# Tuning a minibinder against a GNAT family acetyltransferase

The binder covers a mixed surface on a GNAT family acetyltransferase: a helical stretch with exposed hydrophobic side chains, the edge of a strand, and nearby loops. It is a 71-residue minibinder that meets this surface mainly with two helices.

Target sequence: MALQLIDYQHQYQPYFEKLNKAWLEKYFTVEPLDKWVLENPEEALLQHGGKIYFVTLNGAIVGTVALRFIEDGVYEMTKMAVDFNCHGAGAGQFLCQSAIDKAREMGMEKLMLWSNRVLENAIHIYRKLGFIEVPVVKGAYGRADIQMEINFK

Starting binder: SDEEEEEFKKKFEKQFKRIIEEYKEWRKKKKKKSKKDDDDYFSKKSFRDFMRELEDYMENMLRNWRRRRRQ

Folding the sequences together gives this model.
């Protein structure tokens, strides 16, 4: 089974939207800001220094992740979602490692994320791949209770 | 310049006003649902928290815009 990373193209926007909405509906809820970003990623993310990637399994898109600009040298890994039917294929770990590799390739100093402790498997993957827990910056996301980062320098 | 920065903010003014209105309607629907159903995790998010998130989003976009101008 071959996992491959592919870059965003406009025709893939529905996968970014659908995968993330399904993920949010399972664990949280789709809020109006999320709705705007997911429905309009070019306007909301890509035009402002962001990147979006997809993972394919045997040619089919099964997951997605975004890198969002925060400040010079610092990006957020966000909007990570993997098709629930792809359980056990390693797509989540592949996607997370790929995002780290892309951030390093782009010359980033830090890649950060916000998550919730109820997402135990995701947090396990983040730690395995080198993310460390740091104090949560209050008010970043209402649904987040853990903040993690990788420093490349 | 300040004028160029203000033009950038105006590009998104209409969109952000629409998101604020959608949040107000979304919150009304969640309040009605909570009175009839179990709690939604996000039904308790304050308008202040939402506004902070929206303002942070705009500020990140502005920071990137400023960075690109310096390059």
């Amino acid at each position: 089974m071959a996992l491959q990373l592919i870059d965003y193209q406009h025709q893939y926007q529905p996968y970014f939207e659908k995968l993330n909405k399904a993920w949010l509906e399972k664990y949280f809820t789709v809020e109006p800001l999320d709705k705007w970003v997911l429905e309009n990623p070019e306007e909301a993310l890509l035009q402002h220094g962001g990147k979006i990637y997809f993972v394919t399994l045997n040619g089919a898109i099964v997951g997605t992740v975004a890198l969002r600009f925060i400040e010079d040298g610092v990006y957020e890994m966000t909007k990570m979602a993997v098709d629930f039917n792809c359980h056990g294929a390693g797509a989540g770990q592949f996607l997370c490692q790929s995002a780290i590799d892309k951030a390093r390739e782009m010359g980033m100093e830090k890649l950060m994320l916000w998550s919730n402790r109820v997402l135990e498997n995701a947090i396990h993957i983040y730690r395995k791949l080198g993310f460390i827990e740091v104090p949560v910056v209050k008010g970043a996301y209402g649904r987040a209770d853990i903040q993690m980062e990788i420093n490349f320098k | 310049s300040d004028e160029e920065e203000e033009e950038f903010k105006k590009k998104f003014e209409k969109q952000f006003k629409r998101i604020i209105e959608e949040y107000k309607e979304w919150r009304k629907k969640k309040k009605k649902k909570s009175k009839k159903d179990d709690d939604d995790y996000f039904s308790k998010k304050s308008f202040r928290d939402f506004m902070r998130e929206l303002e942070d989003y705009m500020e990140n976009m502005l920071r990137n815009w400023r960075r690109r101008r310096r390059q």

All structures here are computed, and each outcome is a model's prediction of how a sequence change affects the interface, with nothing measured. Every design adds its mutations to the best design so far and is compared with it. Mutations always refer to the binder.

## The rim of the site and the face around target W36

We begin with K to S at position 45 and R to P at position 67, which make the design much less likely to bind, by the model. Both sit in the second helix, where K45 formed a salt bridge with target E31 and R67 lay against target F69 and D72. The variant cannot be placed reliably. Proline lacks the backbone hydrogen a helix needs, so it is a plausible culprit, though the lost charge pair may also matter.

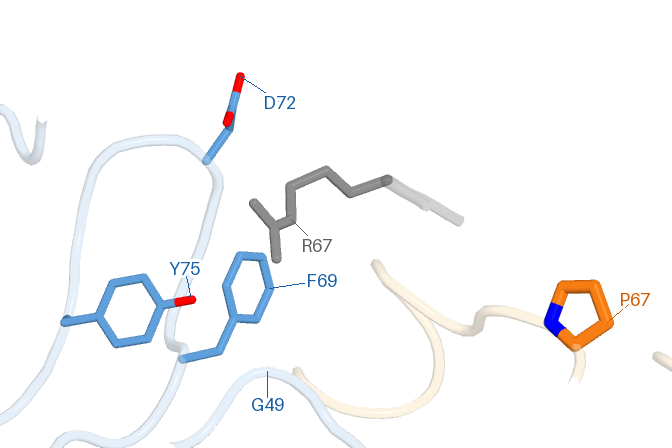
R to P at position 67, overlaid on the earlier pose near target G49, F69, D72 and Y75, with the old side chain gray, the new one orange and target residues blue. Each close-up shows one of several predicted models, with close polar atoms joined by dashes; the text counts only contacts that most of the models share.

With W to Q at position 26 and D to A at position 49, the model finds the design more likely to bind. In the first helix, W26 rested on target E31 and P32, whereas Q26 hydrogen bonds to the backbone of target V30. Position 49 makes no lasting contact either way, but neighboring E53 gains contacts with target L33 and Y141, while binder Y41, F42 and K45 each lose some hold. A polar amide may suit the target's exposed backbone, and alanine may steady the second helix. Their effects cannot be separated, and both mutations are carried forward.

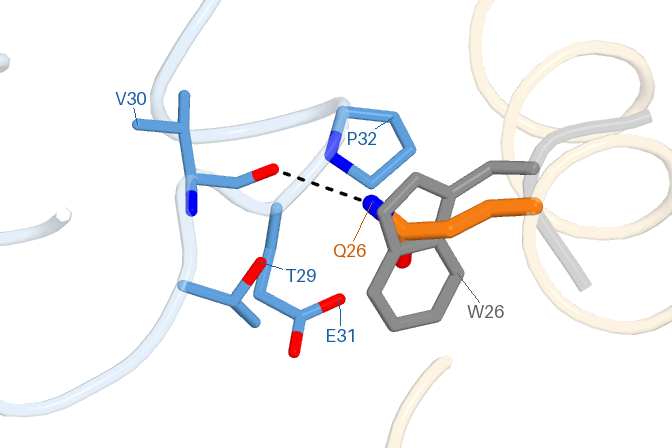
W to Q at position 26, with target T29, V30, E31 and P32.

Changing Q to L at position 15 and R to D at position 52 sharply lowers the predicted chance of binding. L15 lies against target W36 as the glutamine did, and D52 only grazes target G139, where R52 had no stable partner. Elsewhere, binder F16 loses target W36 and binder Y57 loses target L33. New salt bridges form, from binder K11 to target E43 and binder D56 to target R68, but apparently cannot make up for the looser hydrophobic fit.

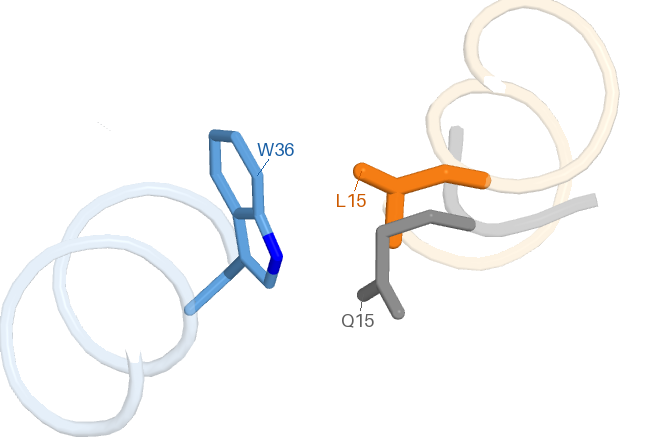
Q to L at position 15, beside target W36.

## The second helix and the neighborhood of target H48

Y to L at position 57 and M to Q at position 61 give a design the model considers far less likely to bind. Y57 nestled among target L33, W36, V37 and R68 and hydrogen bonded to the backbone of target A44, while M61 touched target W36 and H48. No dependable pose remains. Leucine cannot supply that side-chain bond, and glutamine is more polar than methionine, so either could unsettle this patch.

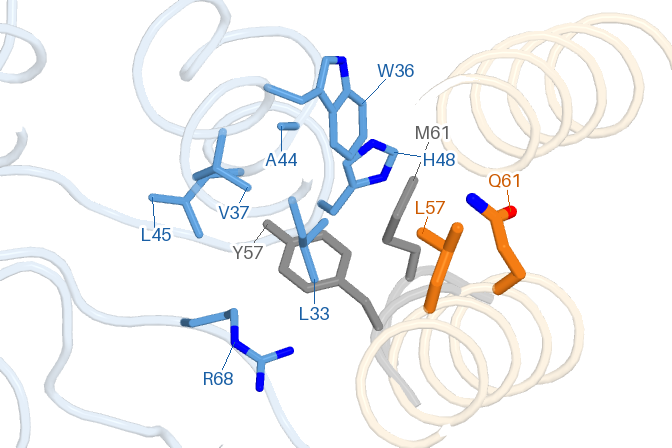
Y to L at position 57 and M to Q at position 61, overlaid on the earlier pose among target L33, W36, V37, A44, H48 and R68.

The next design has L to D at position 54 and N to F at position 64, and its predicted chance of binding falls steeply. L54 touched target L33. N64 lay against target H48 and F69 and bonded to the backbone of H48. The model cannot settle on a placement for the variant. A charge beside a leucine is probably costly, and a bulky ring may not fit where asparagine did.

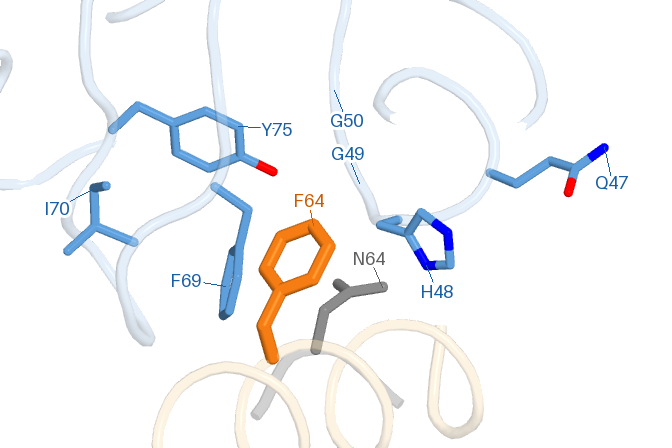
N to F at position 64, overlaid on the earlier pose near target H48, G49, F69 and I70.

After F to Y at position 8 and D to N at position 56, the design is about as likely to bind, by the model. Y8 keeps the ring contact with target H48 and adds a hydrogen bond to it. N56 bonds to the backbone of target G139, which D56 only brushed. Binder N60 also gains bonds, while binder M61 loses target W36. Extra hydrogen bonds need not bring a net gain, perhaps because they replace bonds to water. Neither mutation is kept.

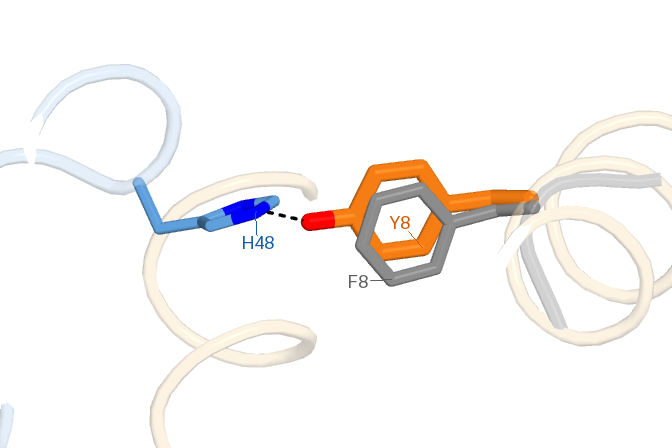
F to Y at position 8, beside target H48.

Y to F at position 57 with M to F at position 61 leaves the design much less likely to bind in the prediction, with no trustworthy pose. F57 retains a ring but has no hydroxyl to offer the backbone of target A44. F61 puts a rigid ring where flexible methionine fitted against target W36 and H48. The missing bond, crowding or both could be responsible.

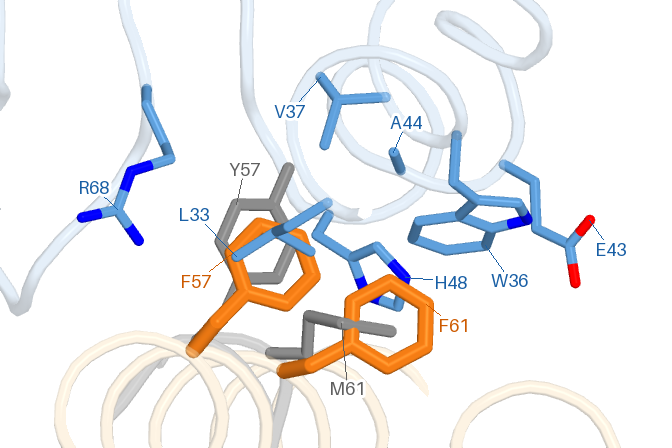
Y to F at position 57 and M to F at position 61, with target L33, W36, V37, A44, H48 and R68.

In the first helix, K to L at position 11 and F to L at position 12 make binding far less likely, by the model. K11 only skimmed target Q47, but F12 sat against target W36, E43 and H48. Neither leucine holds a contact. F12 had more to lose, which suggests that the reach and flat face of its ring matter here.

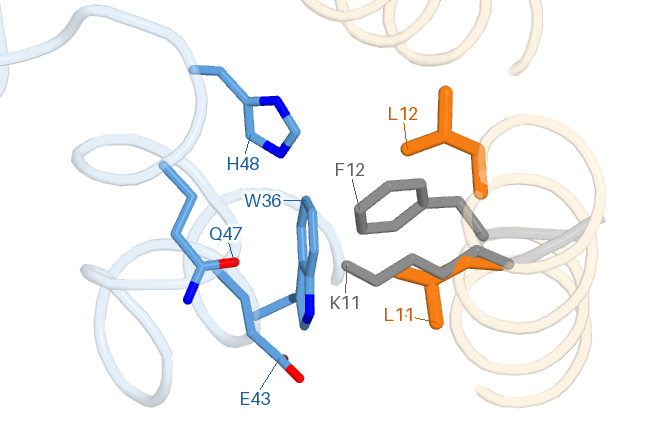
F to L at position 12 and K to L at position 11, with target W36, E43, Q47 and H48.

The model rates Y to W at position 57 with N to S at position 64 as less likely to bind. W57 keeps target L33, V37 and R68 and reaches A44 and L45, but loses target W36 and the hydrogen bond to A44. S64 preserves the asparagine's contacts with target H48 and F69, including the backbone bond. The visible loss is at position 57, although the smaller serine may share the blame.

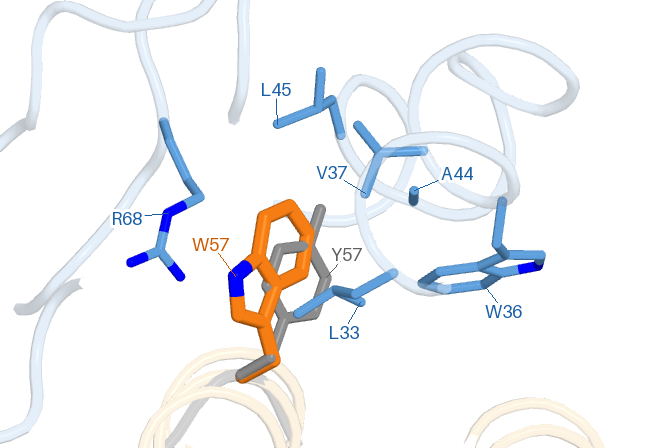
Y to W at position 57, among target L33, W36, V37, A44, L45 and R68.

## Target P32, the strand edge and the pocket between them

Y to F at position 23 and R to N at position 63 produce a design that is more likely to bind, by the model. F23 settles against target P32, which Y23 scarcely reached. N63 keeps the arginine's bond to the backbone of target I70 and its contact with target E71. Binder N60 gains bonds to target R68 and the I70 backbone, while binder N64 loses its bond to target H48. A nonpolar ring suits proline, and a short amide may fit the strand edge well, but neither mutation is tested alone. Both join the best design so far.

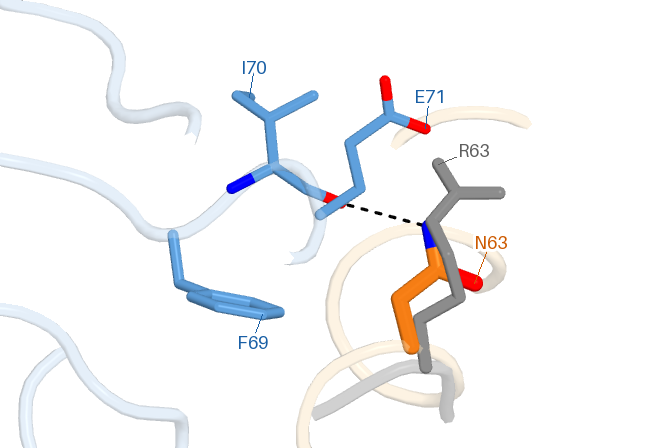
R to N at position 63, with target F69, I70 and E71.

With Q to Y at position 26 and Y to W at position 57, predicted binding becomes much less likely. The binder adopts a different pose. Y26 gives up the backbone of target V30 for target W36, E39 and N40. W57 leaves the pocket by target A44 and meets target R68 and Y141. These new contacts seem to be a poor substitute for the earlier arrangement.

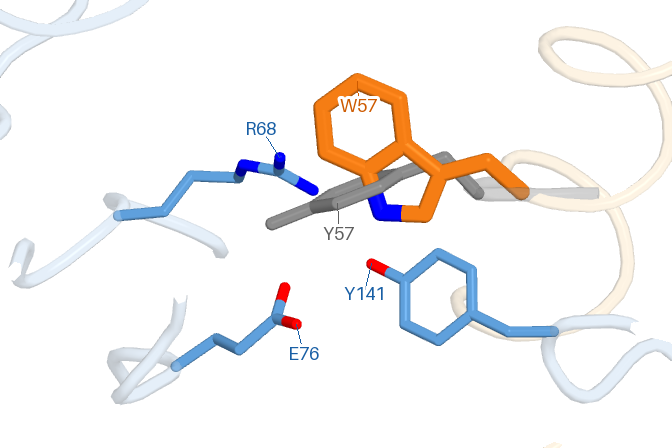
Y to W at position 57, with the old binder overlaid on the new pose near target R68, E76 and Y141.

Y to H at position 57 and N to S at position 64 also come out far less likely to bind in the model. H57 keeps the bond to the backbone of target A44 but loses the tyrosine's surrounding hydrophobic contacts. S64 stays against target H48 and F69 and bonds to the H48 backbone. Binder N60 and N63 both lose their bonds to target I70, so the cost may be spread between the pocket and the strand edge.

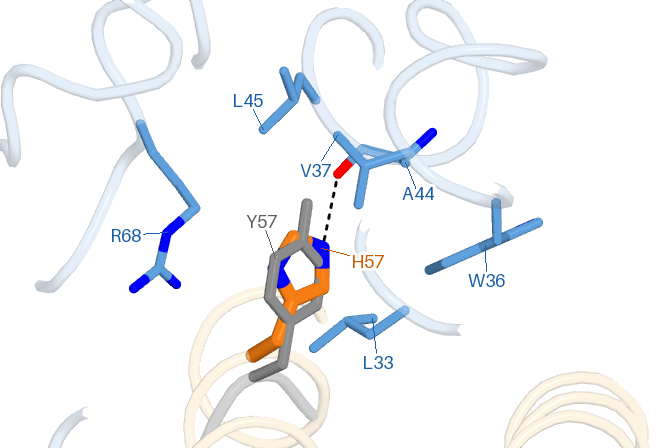
Y to H at position 57, among target L33, W36, V37, A44, L45 and R68.

For E to A at position 22 with M to V at position 61, the model predicts a large drop in the chance of binding. A22 still touches target P32, as E22 did. V61 keeps target H48 but no longer reaches target W36. The pose shifts, separating binder F12 from target H48 and binder Y57 from target L33. Short, branched valine may fill this space poorly, and it favors helices less than methionine does.

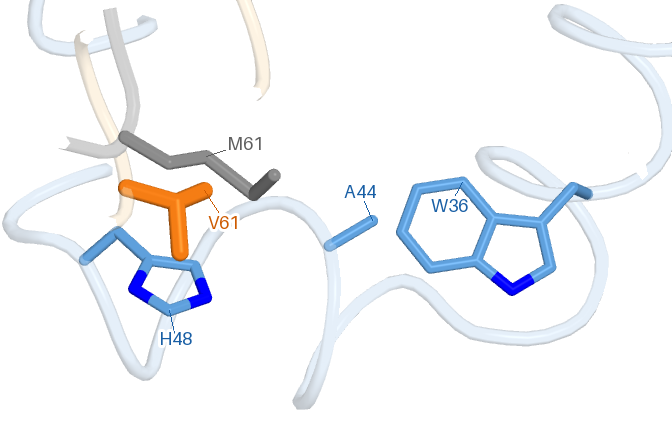
M to V at position 61, with target W36, A44 and H48.

N to S at position 64 and R to K at position 68 make the design less likely to bind, by the model. S64 again keeps target H48 and F69 and adds a bond to the H48 backbone. Binder K68 bonds to the backbone of target Q47, where the arginine had no regular partner. Binder N63 loses target E71, but the contacts do not clearly explain the decline. Serine at 64 recurs in designs that fare worse, which casts suspicion on it.

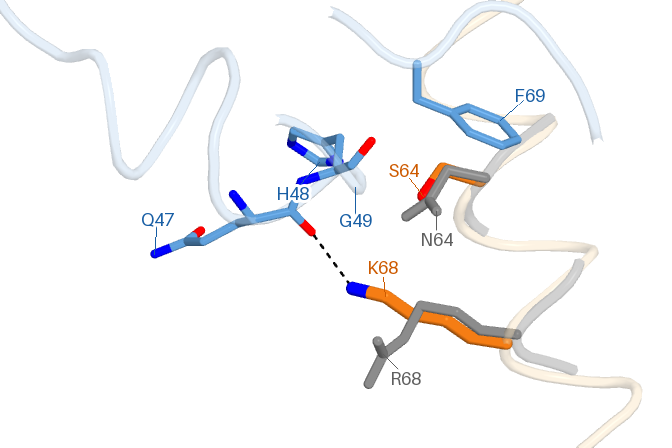
N to S at position 64 and R to K at position 68, with target Q47, H48, G49 and F69.

Introducing N to L at position 60 and N to G at position 64 greatly reduces the modelled likelihood of binding, and the binder's placement becomes uncertain. N60 bonded to target R68 and the backbone of target I70, which a leucine side chain cannot do. Glycine removes the side chain that lay against target H48 and F69, and it may also loosen the helix.

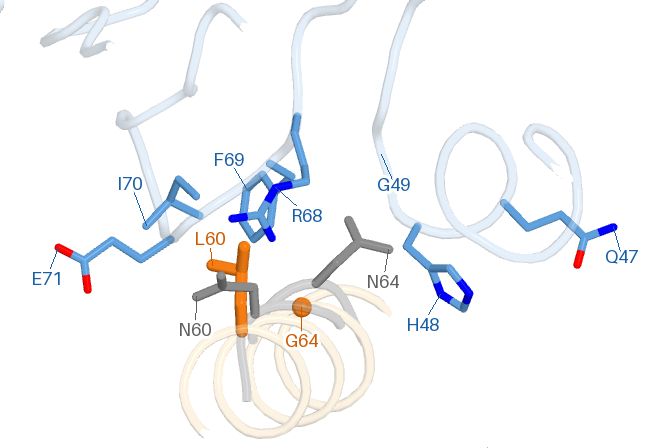
N to L at position 60 and N to G at position 64, overlaid on the earlier pose near target H48, R68, F69 and I70.

K to R at position 45 with Y to H at position 57 leaves the predicted chance of binding essentially unchanged. R45 forms a salt bridge with target E31 and touches target G142, where the lysine no longer held a contact. H57 keeps target W36 and the A44 backbone bond, while losing target L33, V37 and R68. Histidine can therefore serve here in some settings, perhaps because R45 compensates or because N64 is intact. The best design so far stays as it is.

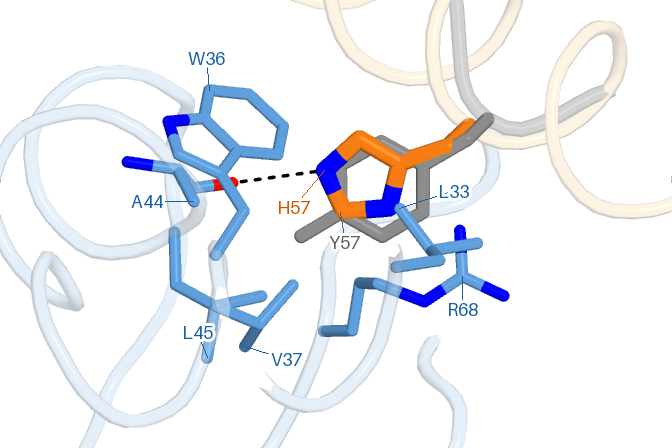
Y to H at position 57, with target L33, W36, V37, A44, L45 and R68.

## The outer contacts of both helices

By the model, F to V at position 8 and Q to F at position 26 make the design far less likely to bind. V8 loses the ring's contact with target H48. F26 cannot make the glutamine's bond to target V30, and lies against target W36 and N40 in a different pose. Tyrosine at 26 also accompanied a new pose, so an aromatic ring here may favor another arrangement, although the starting W26 sat by target P32.

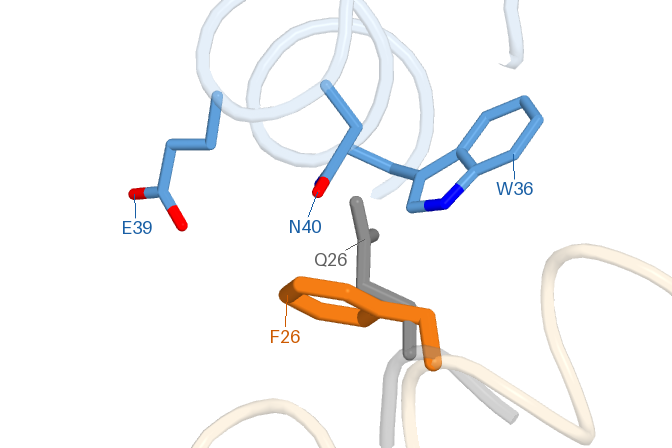
Q to F at position 26, with the old binder overlaid on the new pose near target W36, E39 and N40.

K to H at position 30 and R to H at position 67 make no real difference to the predicted likelihood of binding. H30 loses the lysine's faint contact with target T29, and H67 lies against target F69 and D72 as the arginine did. Binder N64 gains bonds to the backbone of target H48 and G49. Position 67 appears not to need a full positive charge, which fits the idea that proline harmed the helix. The mutations are not kept.

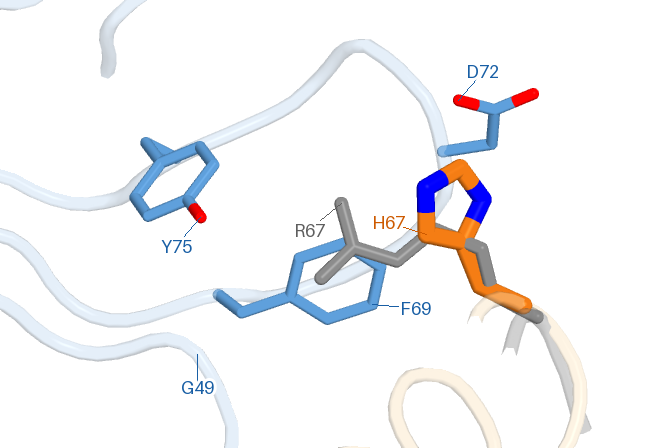
R to H at position 67, with target G49, F69, D72 and Y75.

With F to W at position 23 and K to R at position 30, the model finds binding about as likely as before. W23 rests on target P32 just as F23 did, and R30 trades the slight contact with target T29 for a salt bridge with target E31. The larger ring finds no new partner, and an exposed charge pair probably adds little. Neither is carried forward.

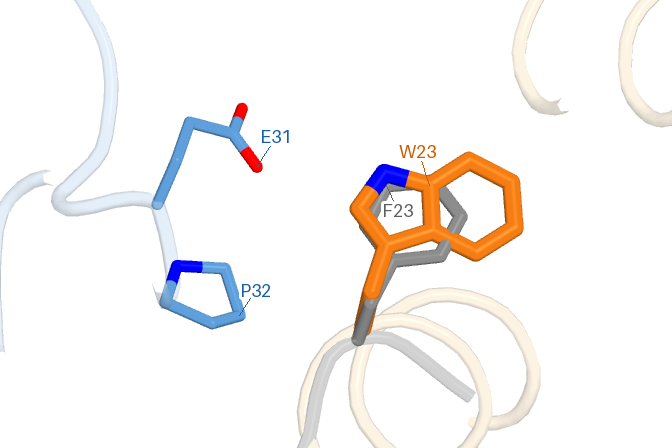
F to W at position 23, with target E31 and P32.

## What this target wants from a binder

The best design overall carries F to no new aromatic site beyond position 23: its mutations are Y to F at position 23, W to Q at position 26, D to A at position 49 and R to N at position 63. By the model, it is more likely to bind than the starting design, and its interface is predicted with confidence.

Final binder: SDEEEEEFKKKFEKQFKRIIEEFKEQRKKKKKKSKKDDDDYFSKKSFRAFMRELEDYMENMLNNWRRRRRQ

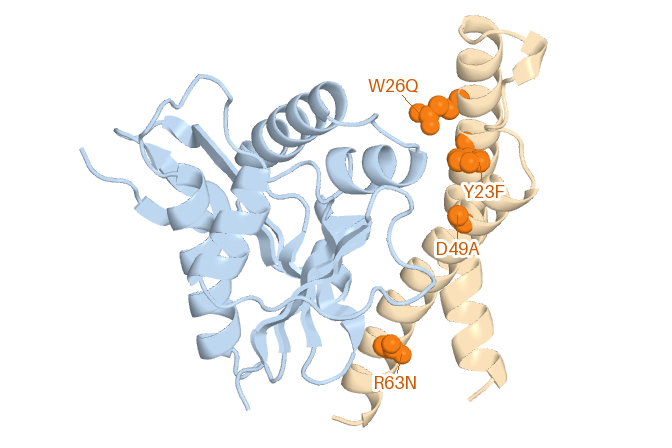
The whole final complex, with the target pale blue, the binder pale orange and side chains that differ from the start as orange spheres.

Because the mutations came in pairs, preferences at single positions are inferences. The predictions favor a largely hydrophobic cover over target P32, L33, W36 and H48. In the first helix, that means aromatic rings at binder positions 8 and 12, supported by Q15, F16 and I19, with phenylalanine or tryptophan at 23 against target P32. In the second helix, they favor leucine at 54, flexible methionine at 61 and tyrosine at 57. That tyrosine both fills the pocket and bonds to the backbone of target A44, and histidine matches it only in one pairing.

Around this center, the predictions favor neutral amides: binder Q26 at the backbone of target V30, N60 and N63 along the strand at target I70, and N64 beside target H48 and F69. They disfavor designs that put proline or glycine in the second helix, a charge at 54, smaller aliphatic residues at 8 or 12, or bulky rings at 26, 61 or 64. Added salt bridges and hydrogen bonds at the rim bring no reliable predicted gain, so preserving the central fit comes first.